# Designing a nanobody against a bacterial Aha1-like protein

The chemical problem at this site is to cover exposed aromatic and aliphatic side chains while accommodating the charged residues, mostly acidic, that surround them. The target is a bacterial Activator of Hsp90 ATPase homologue 1/2-like C-terminal domain-containing protein, and the binder is a 118-residue nanobody. All structures and binding outcomes here come from computation, and none is an experimental measurement.

Target sequence: MEKTVVHIEAEVNAPLQKVWDDYNSPQAITKWNQASADWYCPSSTVDLRTGGRFQNRMEAKNGSFGFDFEGEYLEVLPLQKIVYRMDDDRKVWINFIEEGDNTRLKIDFEAEDMNPVELQKEGWQAILNSFKNYTENN

Starting nanobody: EVQLVESGGGVVQPGGSLRLSCAASGFTVRKSIMAWYRQAAGIERELIASIYLRSPPEYVDSVKGRFTISRDNSENTMYLQMNSLRAEDTGLYYCARVSVLILLSPYWGQGTLVTVSS

Predicted starting complex, target first:
Amino acid sequence: MEKTVVHIEAEVNAPLQKVWDDYNSPQAITKWNQASADWYCPSSTVDLRTGGRFQNRMEAKNGSFGFDFEGEYLEVLPLQKIVYRMDDDRKVWINFIEEGDNTRLKIDFEAEDMNPVELQKEGWQAILNSFKNYTENN
Amino acid sequence: EVQLVESGGGVVQPGGSLRLSCAASGFTVRKSIMAWYRQAAGIERELIASIYLRSPPEYVDSVKGRFTISRDNSENTMYLQMNSLRAEDTGLYYCARVSVLILLSPYWGQGTLVTVSS
């Protein structure tokens, strides 16, 4: 079955190096990685290299549930591109594009089958917007 | 259509064992966050065990070492092995598919009753 690929993006009003660093730093990830105020990311580990792995712990603030979001980097081109595969075999392509003093971050992800695609897009875009806000204000 | 059917509940003496099954259809158990919840009389459902992808299964402290969650991906079925049962384990046991999109309620089965009594 072919997987649906969903596109999201943001223009981040920050220099490319800062956007790259904040996107991939565990210390930053634990601050920005949430789709809503109901969730948070208490810990992150990142081995940012082809064949390396990442693991982000995601927890509901009300204590109702938690899980690990993790995967393997398939391609890492510094300041340009990241491709990773989530542990359910869905791929994500991330492109960093310098636009003057700003950075455009383009993300394409393979949708999972269990939830409506539009809800998945909204969730991923909300996380990307959280990242934009963090990077622009810190 | 998503369906979850629990089975394996019953009456057992303290110290006994039961194995619960959750047969799933309409989605793939292997790729889903799957969980067991229990509900004692007058109390809200509580998460007791969960399993997701390659992460180690997770358990609430009161069942660690006594309960084991597992799945058989070829049968699209999740299990809960319950050993060393205690009276406080009495309740309705529900299997659930939990959405990572927190605004969506879990899909629930109808529950299977476990009674631990002398």

Numbering is sequential along each chain rather than by an antibody scheme. Residues belong to the binder unless identified as the target's. Each trial mutates the best design so far, called the reference, and is compared with it.

Trial 1. Val98Lys, in CDR3, is predicted to weaken binding. Both side chains rest against target Phe65, but lysine probably makes a poorer partner because it brings a charge to a hydrophobic surface. Elsewhere, Arg54 loses its salt bridge to target Asp87. The starting design remains the reference.

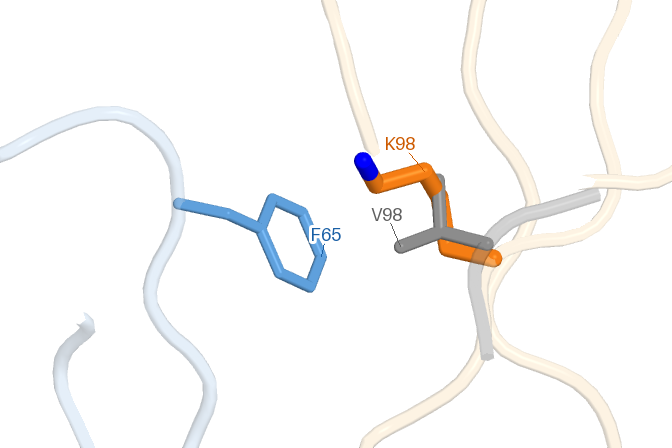
Val98Lys beside target Phe65, with the old side chain in gray, the new one in orange and the target in blue. Throughout, dashed lines are the polar contacts of just the one model drawn; the text goes by what most predictions agree on, which may be fewer bonds.

Trial 2. With Leu53Gly in CDR2, predicted binding is stronger. Leucine lies against target Asp87 and Asp88, whereas glycine only grazes the former. Arg54 exchanges its salt bridge to target Asp87 for a backbone hydrogen bond, and Ser55 gains packing and a hydrogen bond with target Asp68. Removing a greasy side chain may let the loop settle against these acids. This becomes the reference.

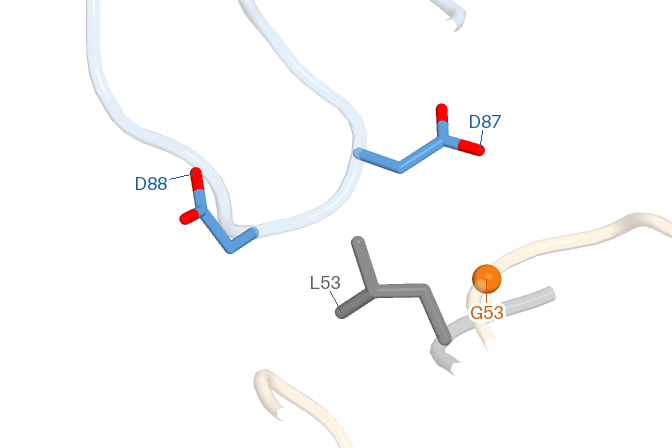
Leu53Gly with target Asp87 and Asp88.

Trial 3. Lys31Asn + Glu58Gln is predicted to bind far worse. In the reference, CDR1's Lys31 contacts target Asp88, and CDR2's Glu58 forms a salt bridge with target Arg57 while lying near target Asp68. The variant has no reliable pose. Lost charge complementarity is a plausible cause, but neither mutation can be singled out, and both are dropped.

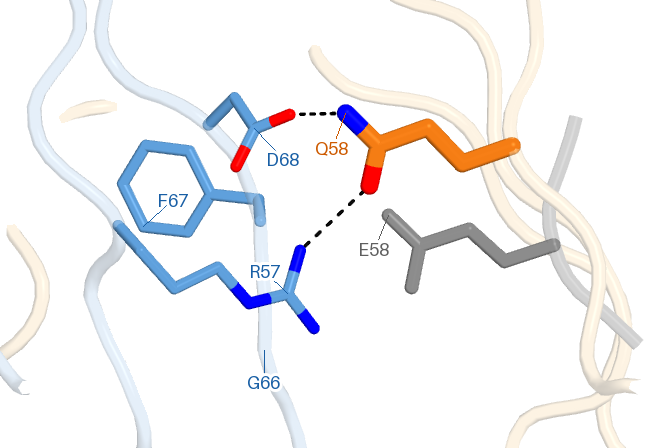
Glu58Gln near target Arg57, Phe67 and Asp68.

Trial 4. For Ser99Asp in CDR3, the predicted effect is strongly negative. Serine hydrogen-bonds to target Asn115, while the aspartate variant cannot be placed with confidence. Nearby target Glu112 might disfavor an acid in this version of the loop, though no dependable structure confirms it. The reference stands.

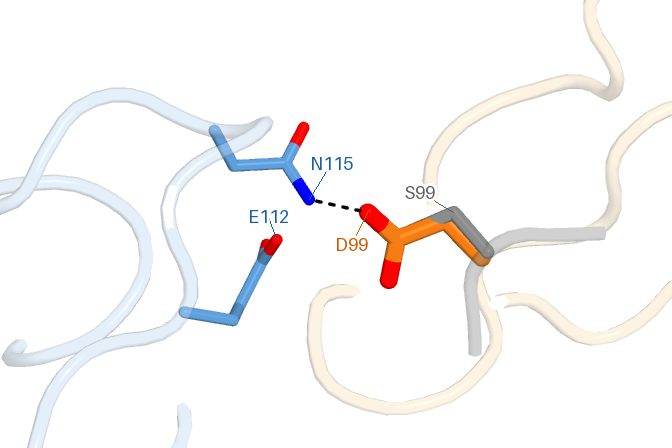
Ser99Asp with target Glu112 and Asn115.

Trial 5. Ser99Gln is predicted to strengthen binding. Serine's hydrogen bond to target Asn115 gives way to a glancing contact, so the contacts do not explain the gain. Gln99 is carried forward.

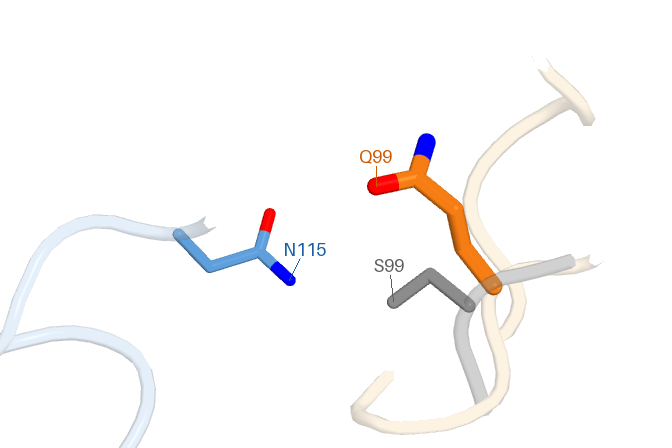
Ser99Gln beside target Asn115.

Trial 6. Gly53His + Arg54His + Ser55Asn + Leu103Asn is predicted to weaken binding greatly. In CDR2, His53 leans on target Asp87, but His54 loses arginine's hold there. Asn55 still hydrogen-bonds to target Asp68 and Glu70. In CDR3, Asn103 gives up leucine's packing against target Asp38 and Trp39. The binder shifts, and Ile33 and Val98 leave target Phe65, which may outweigh the new contacts made by Glu58 and Leu101. None of these mutations is kept.

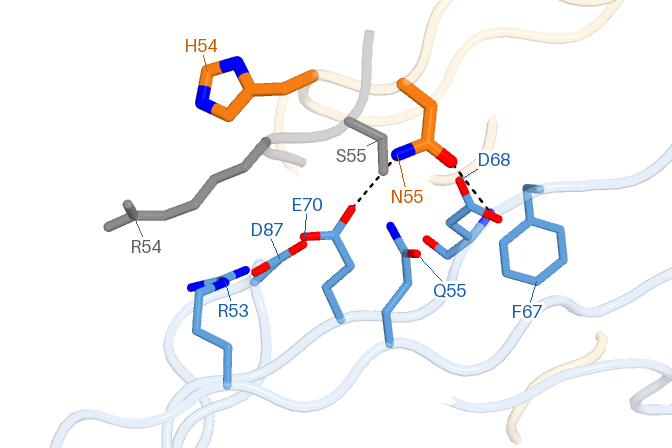
Ser55Asn and Arg54His among target Arg53, Asp68, Glu70 and Asp87.

Trial 7. Leu103Ser + Pro106Tyr, both in CDR3, is predicted to bind better. Ser103 replaces leucine's packing with a hydrogen bond to target Asp38, while neither residue at 106 makes a lasting contact. Ile102 gains a backbone hydrogen bond to target Trp39, and Leu104 settles against target Trp39 and Phe65. A small hydroxyl plausibly suits the acid, although the mutations are not tested separately. Both enter the reference.

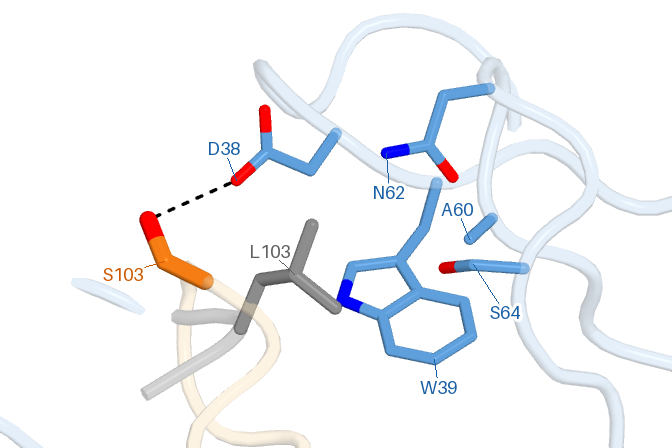
Leu103Ser near target Asp38 and Trp39.

Trial 8. With Val100Thr + Leu104Pro in CDR3, predicted binding is much weaker. Thr100 still touches target Trp39 and Phe67 but lacks valine's backbone hydrogen bond to the tryptophan. Pro104 retains target Trp39 and loses target Phe65. Ile102 also moves from target Leu119 toward target Ser36 and Glu122, suggesting a less favorable seating of the loop. The pair is not adopted.

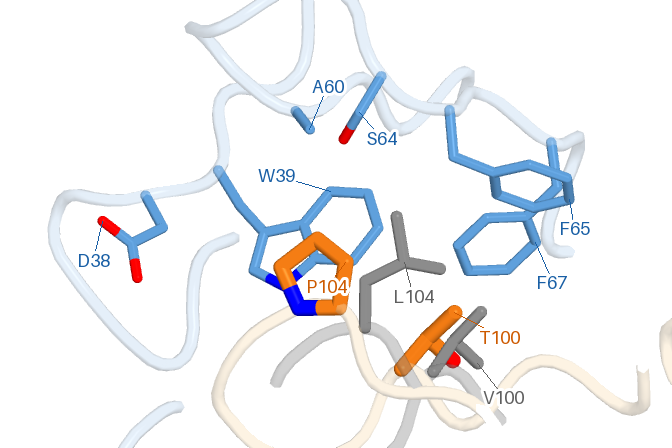
Leu104Pro and Val100Thr with target Trp39, Phe65 and Phe67.

Trial 9. Ser55His, in CDR2, has a strongly negative predicted effect. Histidine keeps the hydrogen bond to target Glu70 but loses the one to target Asp68. Packing is also lost between Arg54 and target Arg53, Ile102 and target Leu119, and Tyr107 and target Met114. The ring may be too bulky for a spot where serine reaches both acids. Ser55 stays.

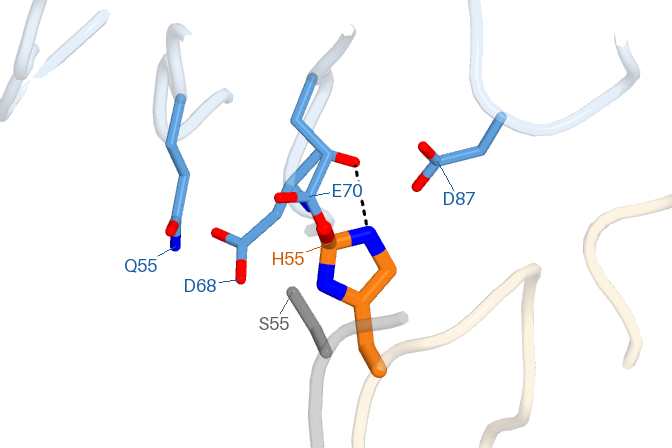
Ser55His with target Asp68 and Glu70.

Trial 10. Pro56Ser + Gln99Ser leaves predicted binding about the same. Position 56 in CDR2 has no stable contact either way. Gln99 hydrogen-bonds to target Asn115 in the current reference, and serine does likewise while also touching target Met114. The preserved bond may explain the similar result. The reference is unchanged.

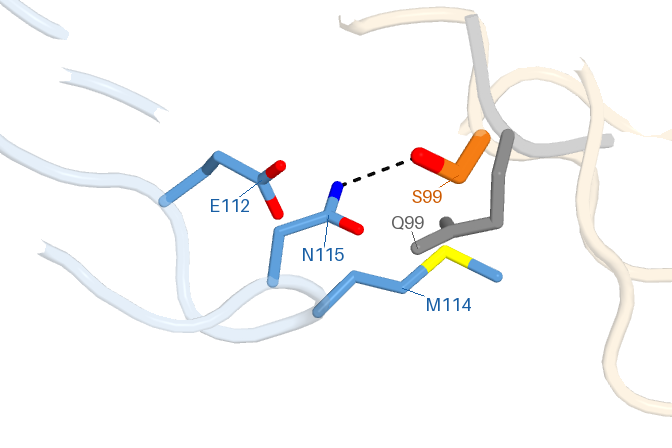
Gln99Ser near target Glu112, Met114 and Asn115.

Trial 11. Gln99Asp + Val100Thr + Ile102Phe + Leu104Pro is predicted to strengthen binding. Asp99 keeps the hydrogen bond to target Asn115 despite lying near target Glu112. Thr100 and Phe102 preserve the backbone hydrogen bonds to target Trp39, and Phe102 holds target Leu119, though it loses target Gly123. Pro104 covers target Ala60 as well as target Trp39 and Phe65. Asp99 and the Thr100/Pro104 pair fare badly in trials 4 and 8, so their effects appear to depend on the surrounding loop. Phe102 may help seat it, but no variant isolates that role. All four are carried forward.

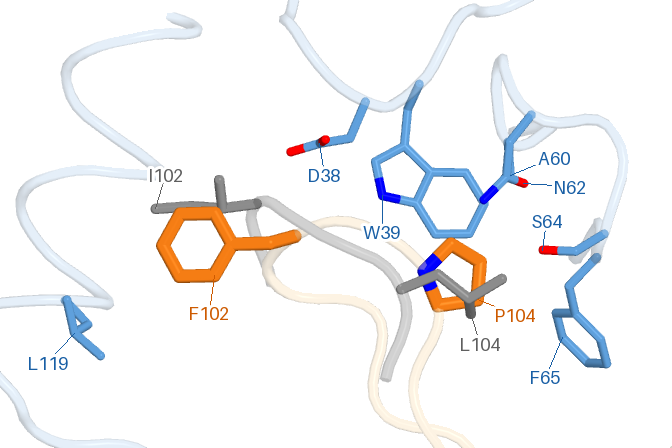
Leu104Pro and Ile102Phe with target Trp39, Ala60, Phe65 and Leu119.

Trial 12. Thr100Val is predicted to make little difference to binding. Both residues lie against target Trp39 and Phe67 and make the backbone hydrogen bond to the tryptophan. Their shared branched shape probably matters more than the hydroxyl. The reference keeps Thr100.

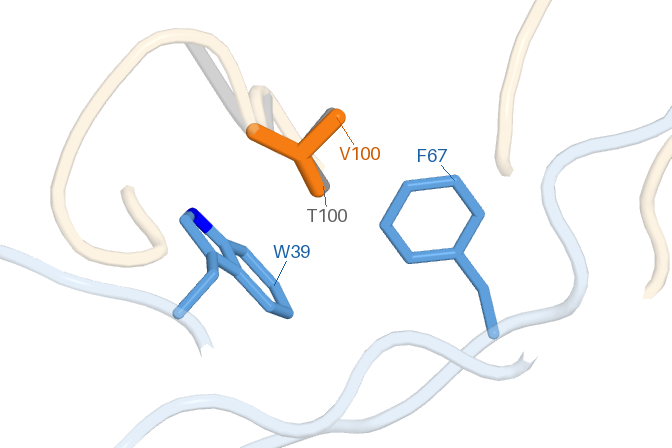
Thr100Val beside target Trp39 and Phe67.

Trial 13. The Ser55Tyr variant is predicted to bind far worse. Serine hydrogen-bonds to target Asp68 and Glu70, whereas tyrosine yields no trustworthy pose. Together with the histidine result, this suggests little room for a ring. The mutation is discarded.

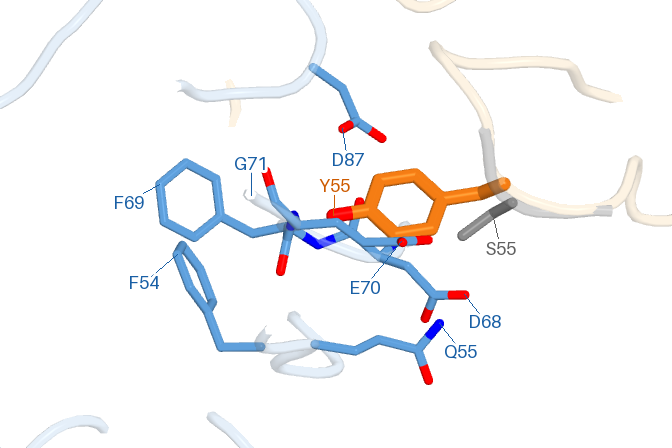
Ser55Tyr laid onto the reference pose, near target Gln55, Asp68 and Glu70.

Trial 14. For Arg30Asn + Ala35Tyr + Phe102Ile + Tyr106Thr, predicted binding is much weaker. In the reference, CDR1's Arg30 forms a salt bridge with target Asp89, Phe102 engages target Trp39 and Leu119, and Ala35 and Tyr106 brush target Phe65. The variant's placement is uncertain, so a lost charge pair or crowding at 35 are only possible explanations. The reference stands.

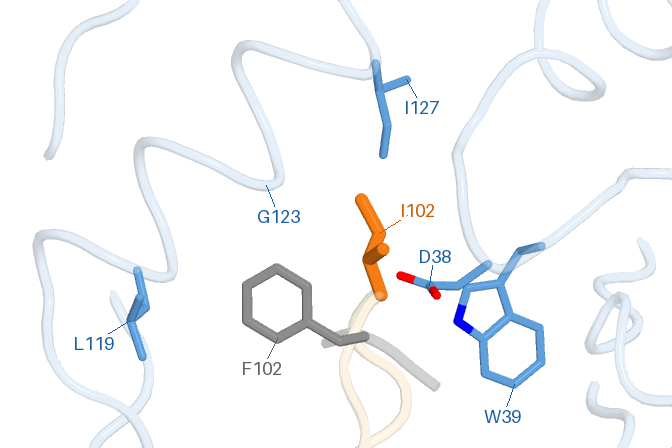
Phe102Ile laid onto the reference pose, near target Trp39, Leu119 and Gly123.

Trial 15. Thr28Asp + Gly53Val + Asp99Ser + Ser103Gly has a negative predicted effect. Position 28 in CDR1 makes no lasting contact, and Val53 presses against target Asp87. Ser99 keeps the bond to target Asn115 and touches target Met114, while Gly103 bonds to target Asp38 through its backbone. Arg97 gains a salt bridge to target Asp113, but Arg30 loses its bridge to target Asp89 and Phe27 leaves target Met114. Renewed bulk at 53 may contribute, though it is not isolated. The set is dropped.

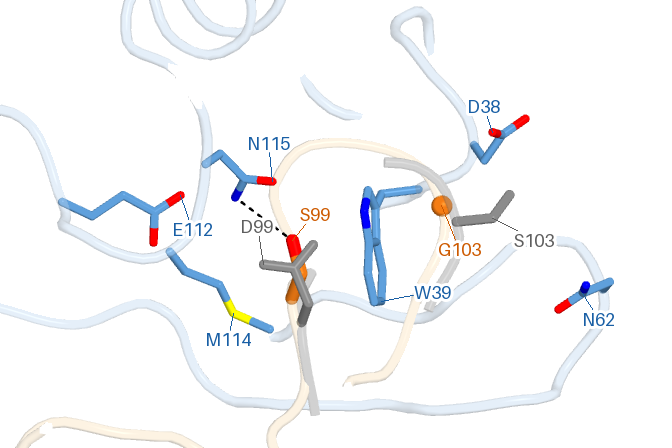
Asp99Ser and Ser103Gly with target Asp38, Glu112, Met114 and Asn115.

The best design overall comes from trial 11. Relative to the start, it carries Leu53Gly + Ser99Asp + Val100Thr + Ile102Phe + Leu103Ser + Leu104Pro + Pro106Tyr and is predicted to bind far better, with a confidently modelled interface.

Final nanobody: EVQLVESGGGVVQPGGSLRLSCAASGFTVRKSIMAWYRQAAGIERELIASIYGRSPPEYVDSVKGRFTISRDNSENTMYLQMNSLRAEDTGLYYCARVDTLFSPSYYWGQGTLVTVSS

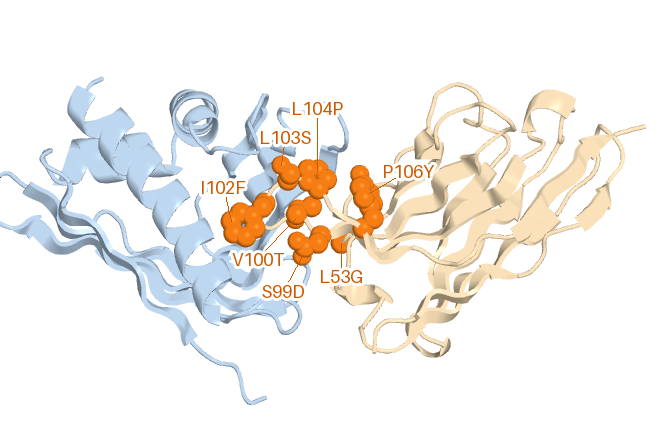
The final complex, with the target in pale blue, the binder in pale orange and side chains that differ from the start as orange spheres.

The predictions favor largely nonpolar cover for target Trp39, Phe65 and Phe67, supplied by Ile33, Leu47, Ser50, Tyr52, Val98, Pro104 and either threonine or valine at 100. Hydrophobic residues at 101 and 102 meet target Leu119, and backbone hydrogen bonds from 100 and 102 tie CDR3 to target Trp39. Beside the acids, small residues are favored: glycine at 53 and hydrogen-bonding serines at 55 and 103. Position 99 takes a polar partner for target Asn115, with aspartate tolerated only alongside other CDR3 changes. Arg30 and Glu58 supply salt bridges, although neither is tested alone.

The predictions disfavor lysine at 98, rings at 55, bulk at 53 and neutralizing Lys31 and Glu58 together. They also suggest judging CDR3 mutations in combination, since residues that fare poorly in one version of the loop can belong to a better design in another.